# Side-chain changes at the interface of a minibinder with dUTP diphosphatase

The binder covers a surface of strands and loops on dUTP diphosphatase from Candidatus Woesebacteria, where nonpolar side chains lie among charged residues and exposed backbone groups. All structures and binding outcomes described here are computational predictions, not measurements.

Target sequence: MERKERRPVLKFLKLHKDAILPAYVYEDDAAFGLSSIESFQLKPREVRAVPTGLAAEIPAGWFVSFRGRGSVSSLGVDVLAGVIDAGYRGEWKVVLANVGRKPYKVQKGERIAQGILQPAPQAKIIRVDKLSETKRGGKGFGSTGRK

Starting binder, a helical protein of 80 residues: GAEEIRALLTEAERERIRAARGHSVNAAVMILAEKYRDDPERAELGRLAEEIRRAIGTGNLSPQALELLKEIVEFVRELQ

Backbone model:
């Protein structure tokens, strides 16, 4: 009896010999690492589109969201978040911006960002004149009515 | 420049960007793209901010969008 596959499959193509296949480090990780194929210095005020050397086939009905890593953010370097749709077949590039005061040195193979594979359901969009009522109404989580 | 970016934002929006440490440039881009998307007096700014927003992940930025992004970077640096 074949074991039933429960996870979407994210297919990567290495476009460069130095590309590193993304991996989840721990079993419950939400994000996989994205690594640079280049060594460089990102000086303060600089913006750079960093190649990963990867292209991917994202399964239909999903997308990938880029996120910054805490270790990179603490150095004063922003990773600009983005969405890669299932139809995109170009190289994945990570845009870094150094908003800190010191150069950020990147070594080839270093993880500079992370990606999250997320479902992308497409809703049937309808216009209504009135929304249904709820006890929460317009209140956020943690709100407790007084009285 | 940075002064021009600052003037395009409310104090509340600037505080939201400051509070988004590690993601401040992205926060600024998102706010500018949304705020000025349909602004007839600032249509070029809106288009460039949207281009930056959409080009993340692909890395394809026009020279004009890259210039705006660098101005946003300067603004974020001064905000910190």
């Amino acid at each position: 009896m074949e074991r039933k596959e429960r996870r979407p499959v994210l297919k990567f193509l290495k476009l460069h010999k130095d590309a590193i296949l993304p991996a989840y480090v721990y079993e419950d990780d939400a994000a996989f690492g994205l690594s640079s194929i280049e060594s460089f210095q990102l000086k303060p005020r600089e913006v750079r589109a960093v190649p990963t050397g990867l292209a991917a086939e994202i399964p239909a009905g999903w997308f990938v969201s880029f996120r910054g890593r805490g270790s990179v953010s603490s150095l004063g370097v922003d990773v600009l978040a983005g969405v890669i749709d299932a139809g995109y077949r170009g190289e994945w590039k990570v845009v870094l911006a150094n908003v800190g005061r010191k150069p950020y040195k990147v070594q080839k193979g270093e993880r500079i960002a992370q990606g999250i594979l997320q479902p992308a359901p497409q809703a049937k969009i309808i216009r209504v004149d009135k929304l249904s009522e709820t006890k929460r109404g317009g209140k956020g989580f943690g709100s407790t009515g007084r009285k | 420049g940075a002064e021009e970016i600052r003037a395009l934002l409310t104090e509340a929006e600037r505080e939201r960007i400051r509070a988004a440490r590690g993601h401040s440039v992205n926060a600024a881009v998102m706010i500018l793209a949304e705020k000025y998307r349909d602004d007839p007096e600032r249509a070029e700014l809106g288009r460039l901010a949207e281009e930056i927003r959409r080009a993340i992940g692909t890395g394809n930025l026009s020279p004009q969008a890259l210039e705006l992004l660098k101005e946003i970077v300067e603004f974020v640096r001064e905000l910190q």

Each round mutates the running best, initially this binder, and is compared with it.

## The end of helix 4 and neighboring sites

Round 1 makes G57A in the loop after binder helix 4, where glycine forms a backbone hydrogen bond with target Lys93. The mutation is predicted to be neutral and is not kept. Alanine retains the bond and adds packing on target Gly82 and Ile84, but binder Asn26 loses its bond to target Ala81, which may offset the gain.

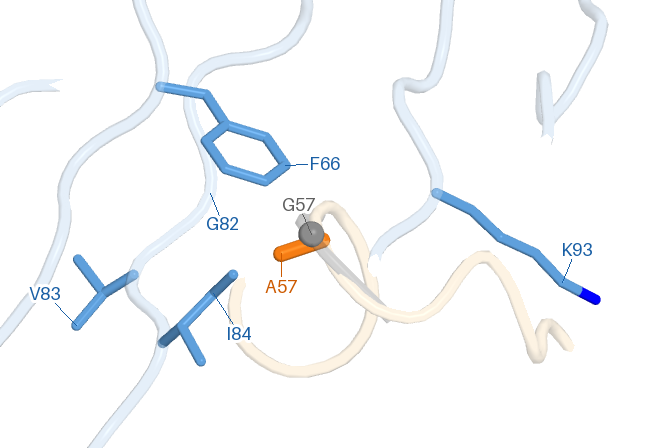
G57A, with the old side chain in gray, the new one in orange, and target residues including Gly82, Ile84 and Lys93 in blue. Only one of the repeated predictions is pictured each time, with dashes for its possible hydrogen bonds; only those that persist from model to model count as bonds in the text.

In round 2, I56T replaces a helix 4 isoleucine lying against target Leu80, Ala81 and Gly82. Predicted binding is about the same, and isoleucine stays. Threonine keeps these contacts and hydrogen bonds to the Ala81 backbone, perhaps only repaying the cost of burying its hydroxyl.

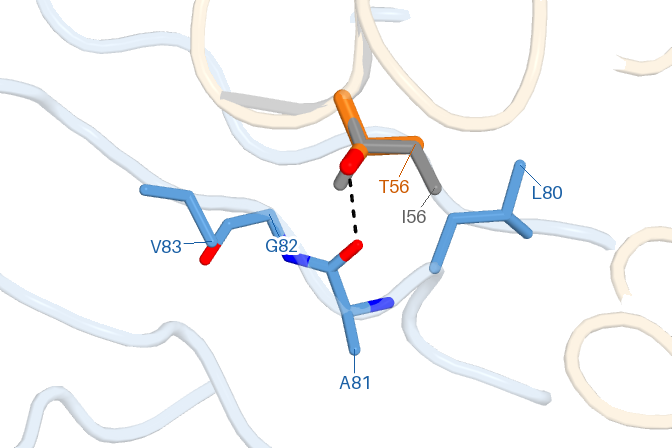
I56T beside target Leu80, Ala81 and Gly82.

Round 3 pairs I56M at the same site with E74Y in helix 5, where glutamate packs against target Arg45 and forms a salt bridge with it. The calculation strongly disfavors the pair. No reliable bound structure emerges, so loss of the salt bridge is only a possible cause.

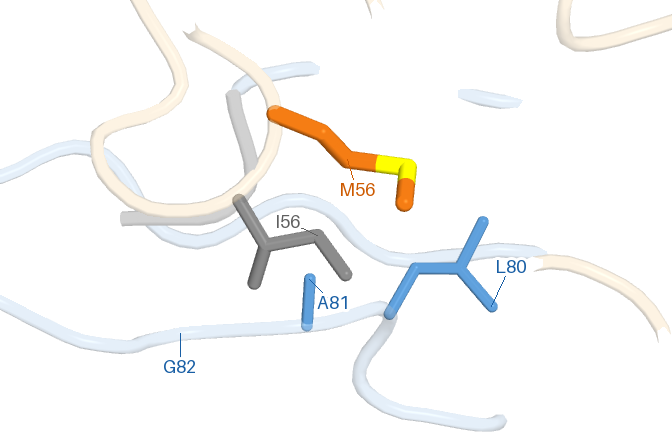
I56M with target Leu80, Ala81 and Gly82.

Round 4 combines G22Y, at a loop glycine grazing target Ser73 and Asp78, with L66Q, at a helix 5 leucine resting on target Val47. The variant is predicted to bind worse and cannot be placed with confidence. Tyrosine may crowd the loop, or glutamine may suit the nonpolar valine poorly.

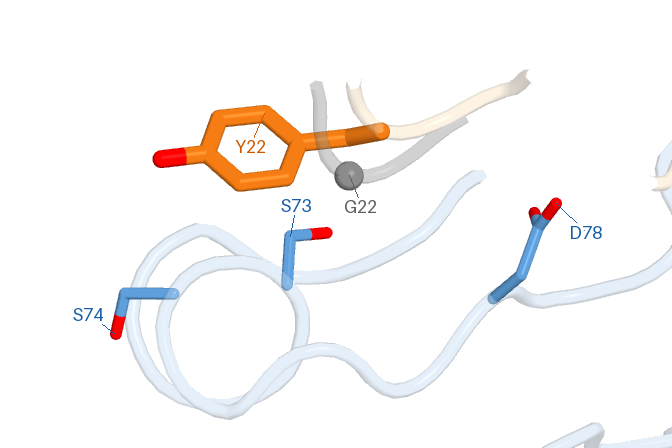
G22Y near target Ser73, Ser74 and Asp78.

Round 5 joins N26S in helix 3 with I56M. Binder Asn26 touches target Leu80 and bonds to the Ala81 backbone, while binder Ile56 covers target Leu80 through Gly82. The predicted effect is positive, and the variant becomes the running best. Serine keeps the bond without touching Leu80, methionine gives up Gly82, and binder His23 gains a bond to the backbone of target Gly68. The binder may settle more easily on this loop, though neither mutation can be credited alone.

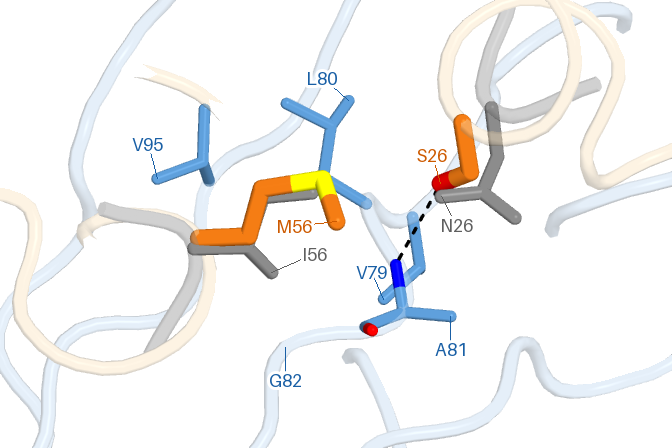
N26S and I56M around target Leu80, Ala81 and Gly82.

Round 6 makes M56L, where methionine contacts target Leu80 and Ala81, and T58S, where a loop threonine leans on target Tyr88. The calculation shows no clear preference, and neither is kept. Leucine additionally reaches target Gly82 and Val95, and serine still meets Tyr88, suggesting that broader packing here need not help.

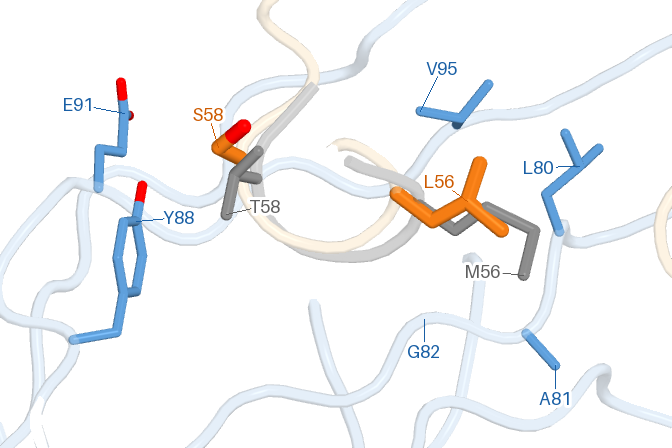
M56L and T58S with target Leu80, Gly82, Tyr88 and Val95.

## The binder loops and the periphery

Round 7 introduces H23D and T58P, at loop residues that respectively bond to target Gly68 and contact target Tyr88. Together they are predicted to impair binding. Aspartate loses the Gly68 bond and only brushes target Asp78 and Val79. Proline retains Tyr88, but binder Gly57 loses its backbone bond to target Lys93. Either lost bond, or repulsion between the aspartates, could be responsible.

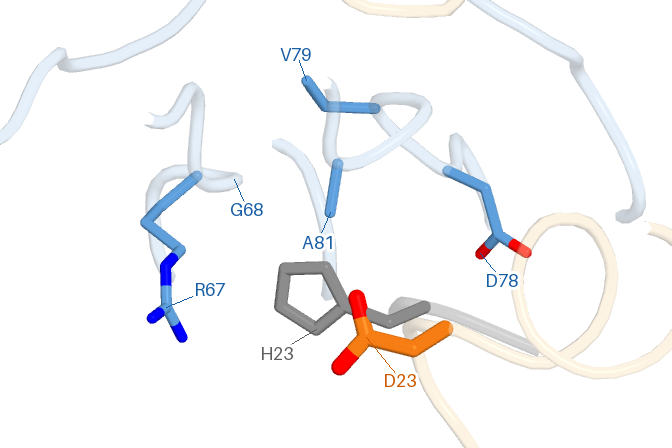
H23D near target Gly68, Asp78 and Val79.

In round 8, A12E alters a helix 2 alanine with no persistent target contact. It is predicted to be neutral and is dropped. Glutamate also finds no steady partner, as expected away from the interface.

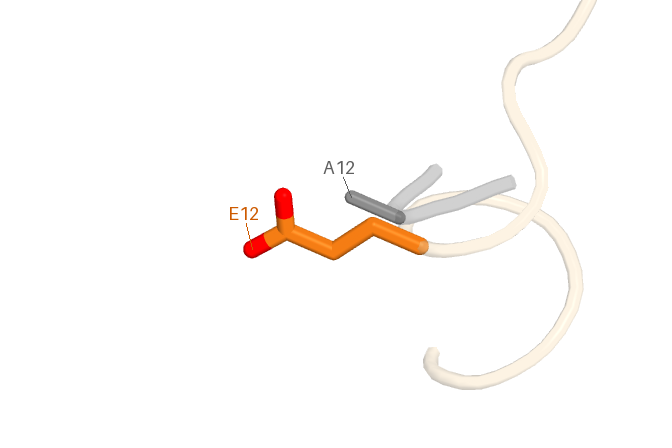
A12E, with no target residue close enough to draw.

Round 9 tests T58E at the threonine against target Tyr88. Predicted binding changes little, so threonine remains. Glutamate also lies on the tyrosine, a contact that apparently accepts different polar side chains.

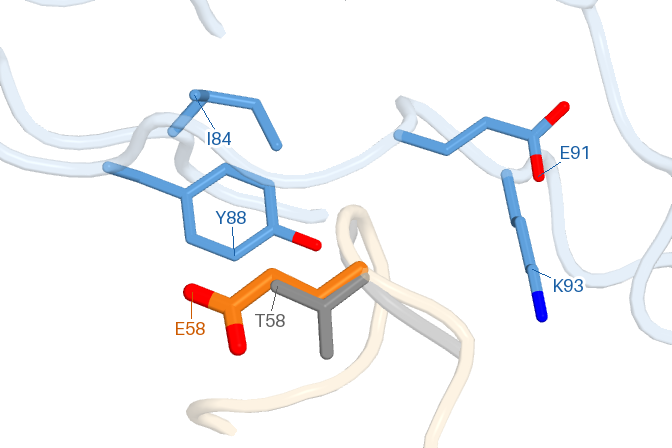
T58E beside target Tyr88, Glu91 and Lys93.

Round 10 makes I52W in helix 4 and G59Y in the following loop. The isoleucine lightly touches target Leu80, and the glycine skims target Ala49, Lys93 and Val95. The predicted effect is strongly negative. There is no dependable model of the complex, but one or both aromatic rings may lack room.

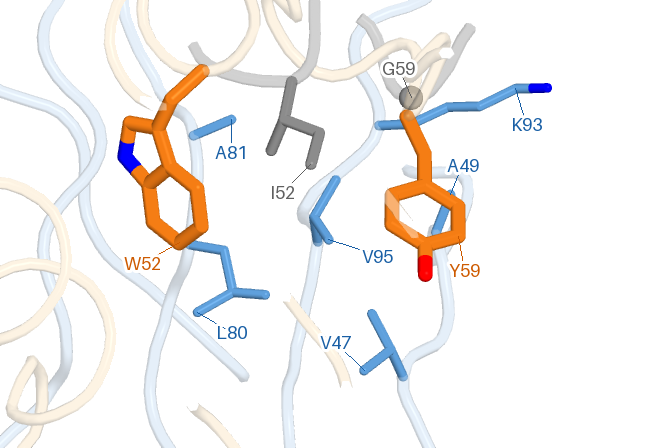
I52W and G59Y with target Ala49, Leu80, Lys93 and Val95.

Round 11 applies K70R to a helix 5 lysine in marginal contact with target Val47. It is neither favored nor disfavored by the calculation, and lysine stays. Arginine carries the same charge and remains equally peripheral, which probably explains the result.

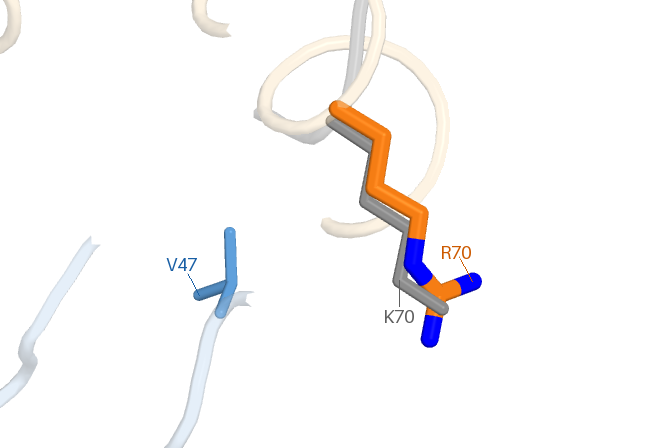
K70R near target Val47.

## Contacts around target Asp78, Leu80 and Lys93

Round 12 combines G57A, at the glycine bonded to target Lys93, with E74D, at the glutamate paired with target Arg45. This variant is predicted to bind better, and both mutations carry forward. Alanine keeps the backbone bond and fits against target Phe66, Gly82 and Ile84, while aspartate preserves the salt bridge without the packing. The methyl group may fill a nonpolar recess, but G57A alone is neutral in the starting binder, so the gain could depend on E74D or the intervening changes.

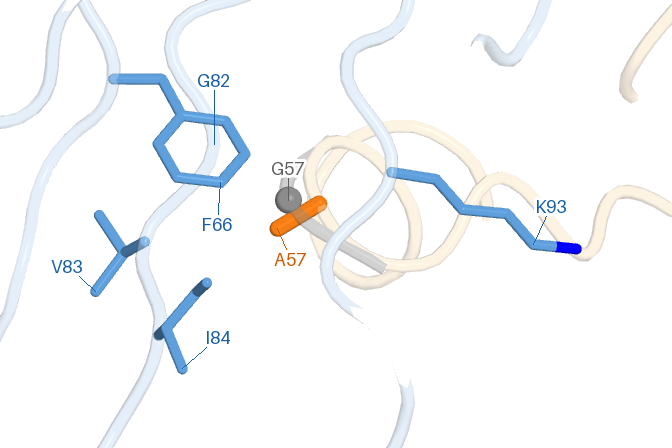
G57A beside target Phe66, Gly82, Ile84 and Lys93.

In round 13, M56A shortens the methionine lying on target Leu80 and Ala81. The mutation is predicted to be beneficial and enters the running best. Alanine touches only Leu80, and binder Gly22 gains a backbone hydrogen bond with target Val79. Exchanges among larger residues here show little effect in rounds 2 and 6, so a very small one may be needed for the backbones to approach more closely.

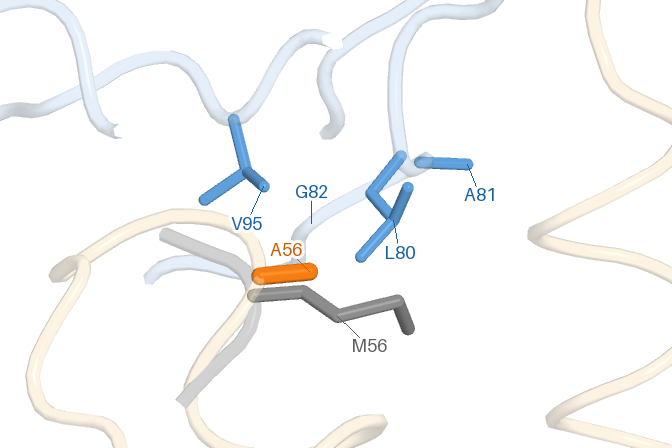
M56A with target Leu80 and Ala81.

Round 14 makes H23S at the histidine bonded to the backbone of target Gly68. The calculation favors it, and it is carried forward. Serine packs against target Asp78 and hydrogen bonds to it, although the bond between binder Gly22 and target Val79 disappears. A small hydroxyl donor plausibly suits this acidic neighbor better than either histidine or the aspartate of round 7.

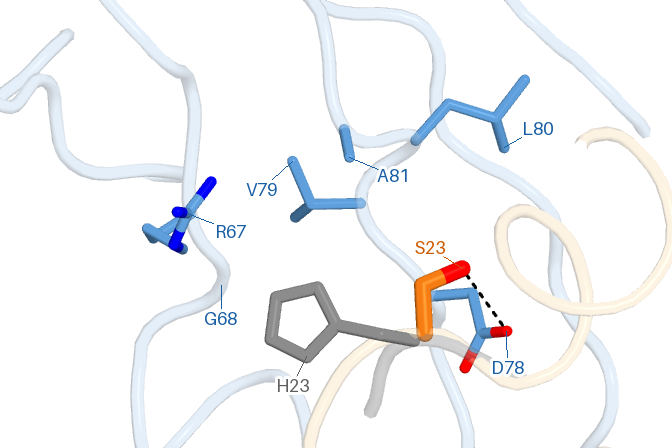
H23S near target Gly68, Asp78 and Val79.

Round 15 tests G59Q at the loop glycine just within reach of target Ala49, Lys93 and Val95. It is predicted to be strongly deleterious. Glutamine packs against Lys93 and bonds to its backbone, so the contacts do not explain the loss. The loop may need glycine's small size or flexibility, which would also fit round 10.

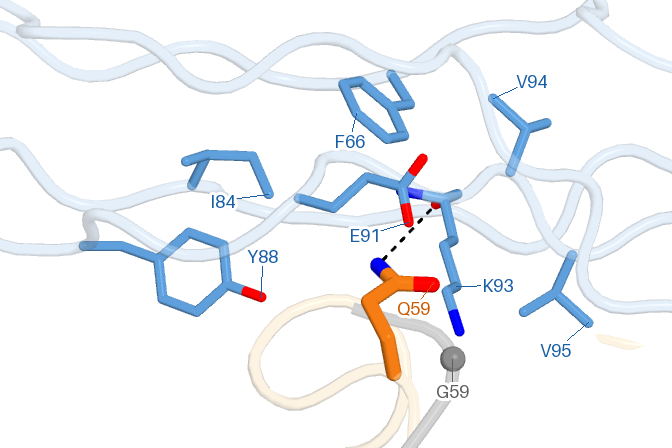
G59Q among target Tyr88, Lys93 and Val95.

## Helix 5 and the surface around target Arg45

In round 16, V73Q replaces a helix 5 valine that rests on target Arg45. The variant is predicted to bind far worse, and its position on the target is uncertain. A compact nonpolar group probably fits along the arginine better than a longer polar amide.

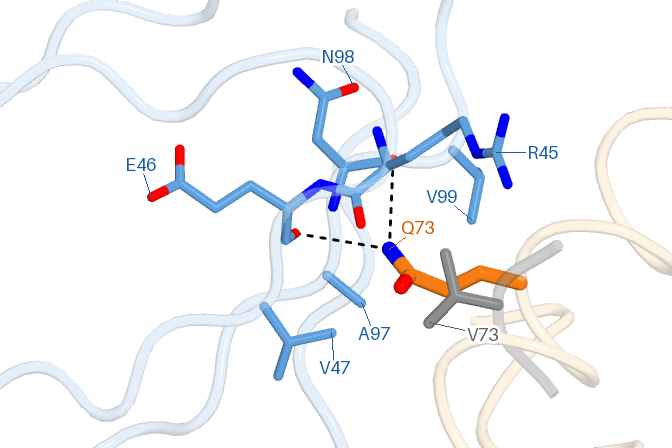
V73Q near target Arg45, Val47 and Val99.

Round 17 pairs T58I, at the loop contact with target Tyr88, with L66M, at the leucine on target Val47. The pair is predicted to impair binding severely. Both contacts persist and binder Asn60 gains a hydrogen bond to target Lys93, leaving the loss unexplained and attributable to neither mutation alone.

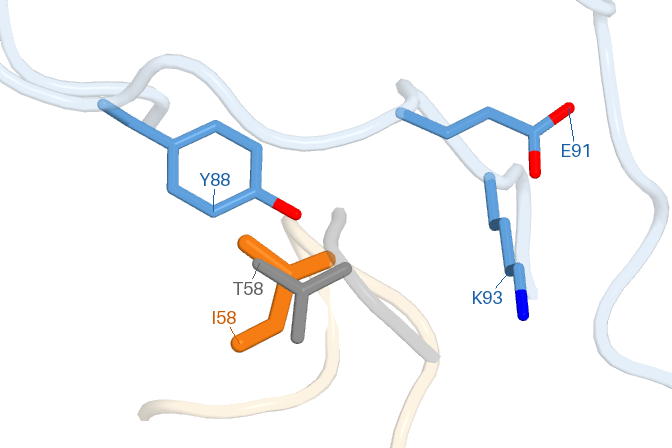
T58I with target Tyr88, Glu91 and Lys93.

Round 18 makes D74R at the aspartate that forms a salt bridge with target Arg45. It is strongly disfavored by the calculation. The new arginine holds no steady contact, and binder Val76 loses its packing on target Val99. Replacing an attractive charge pair with a repulsive one likely loosens this end of the helix.

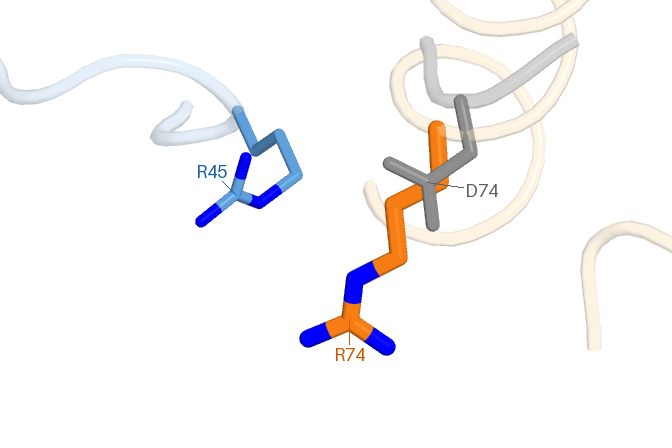
D74R with target Arg45.

Round 19 introduces R77F. Binder Arg77 packs against target Val99 and the like-charged Arg45, and bonds to the backbone of target Gly100. The predicted effect is neutral, and arginine is retained. Phenylalanine contacts target Arg45, Val99 and Arg101, binder Val73 reaches target Val47 and Ala97, and binder Glu78 forms a salt bridge with Arg45. Losing the Gly100 bond and the contact of binder Leu66 with Val47 may cancel these gains.

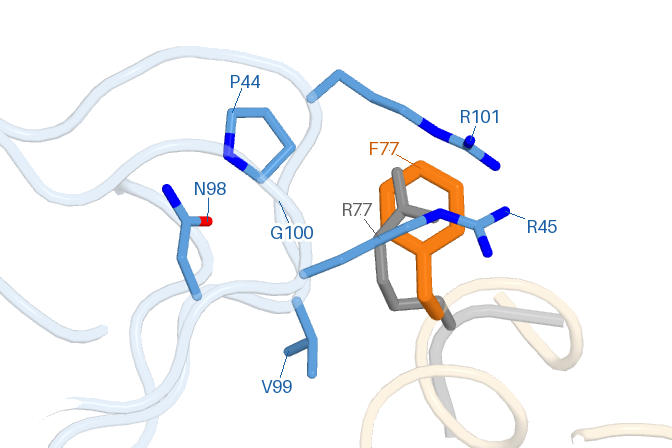
R77F beside target Arg45, Val99, Gly100 and Arg101.

## The whole interface

The best design overall is the round 14 variant. It carries H23S, N26S, I56A, G57A and E74D relative to the start, and is predicted to bind far better, with a confidently modelled interface.

Final sequence: GAEEIRALLTEAERERIRAARGSSVSAAVMILAEKYRDDPERAELGRLAEEIRRAAATGNLSPQALELLKEIVDFVRELQ

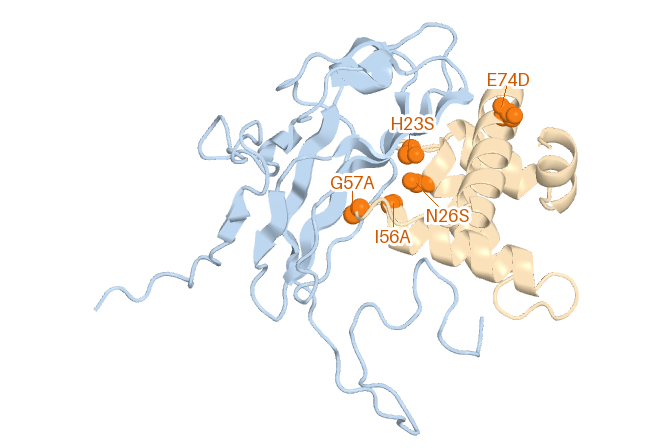
The final complex, with the target in pale blue, the binder in pale orange and side chains that differ from the start as orange spheres.

The predictions favor small binder side chains along the target stretch from Asp78 to Ile84. Binder Ser23 and the backbones of Ser24 and Val25 hydrogen bond to target Asp78, and binder Ser26 bonds to target Ala81. Binder Val25, Ala56 and Leu69 give target Leu80 nonpolar cover. Binder Ala57 meets target Phe66 and Ile84 while its backbone pairs with Lys93, and a polar residue such as threonine at binder position 58 suits target Tyr88.

Along helix 5, the favored design keeps aliphatic side chains at positions 66, 69, 73 and 76 against target Val47, Arg45 and Val99, with an acid at position 74 to pair with Arg45. The calculation argues against a positive charge at 74, glutamine at 73 and a large replacement for binder Gly59. Added contacts alone are a poor guide, since several variants gain them without any improvement in predicted binding.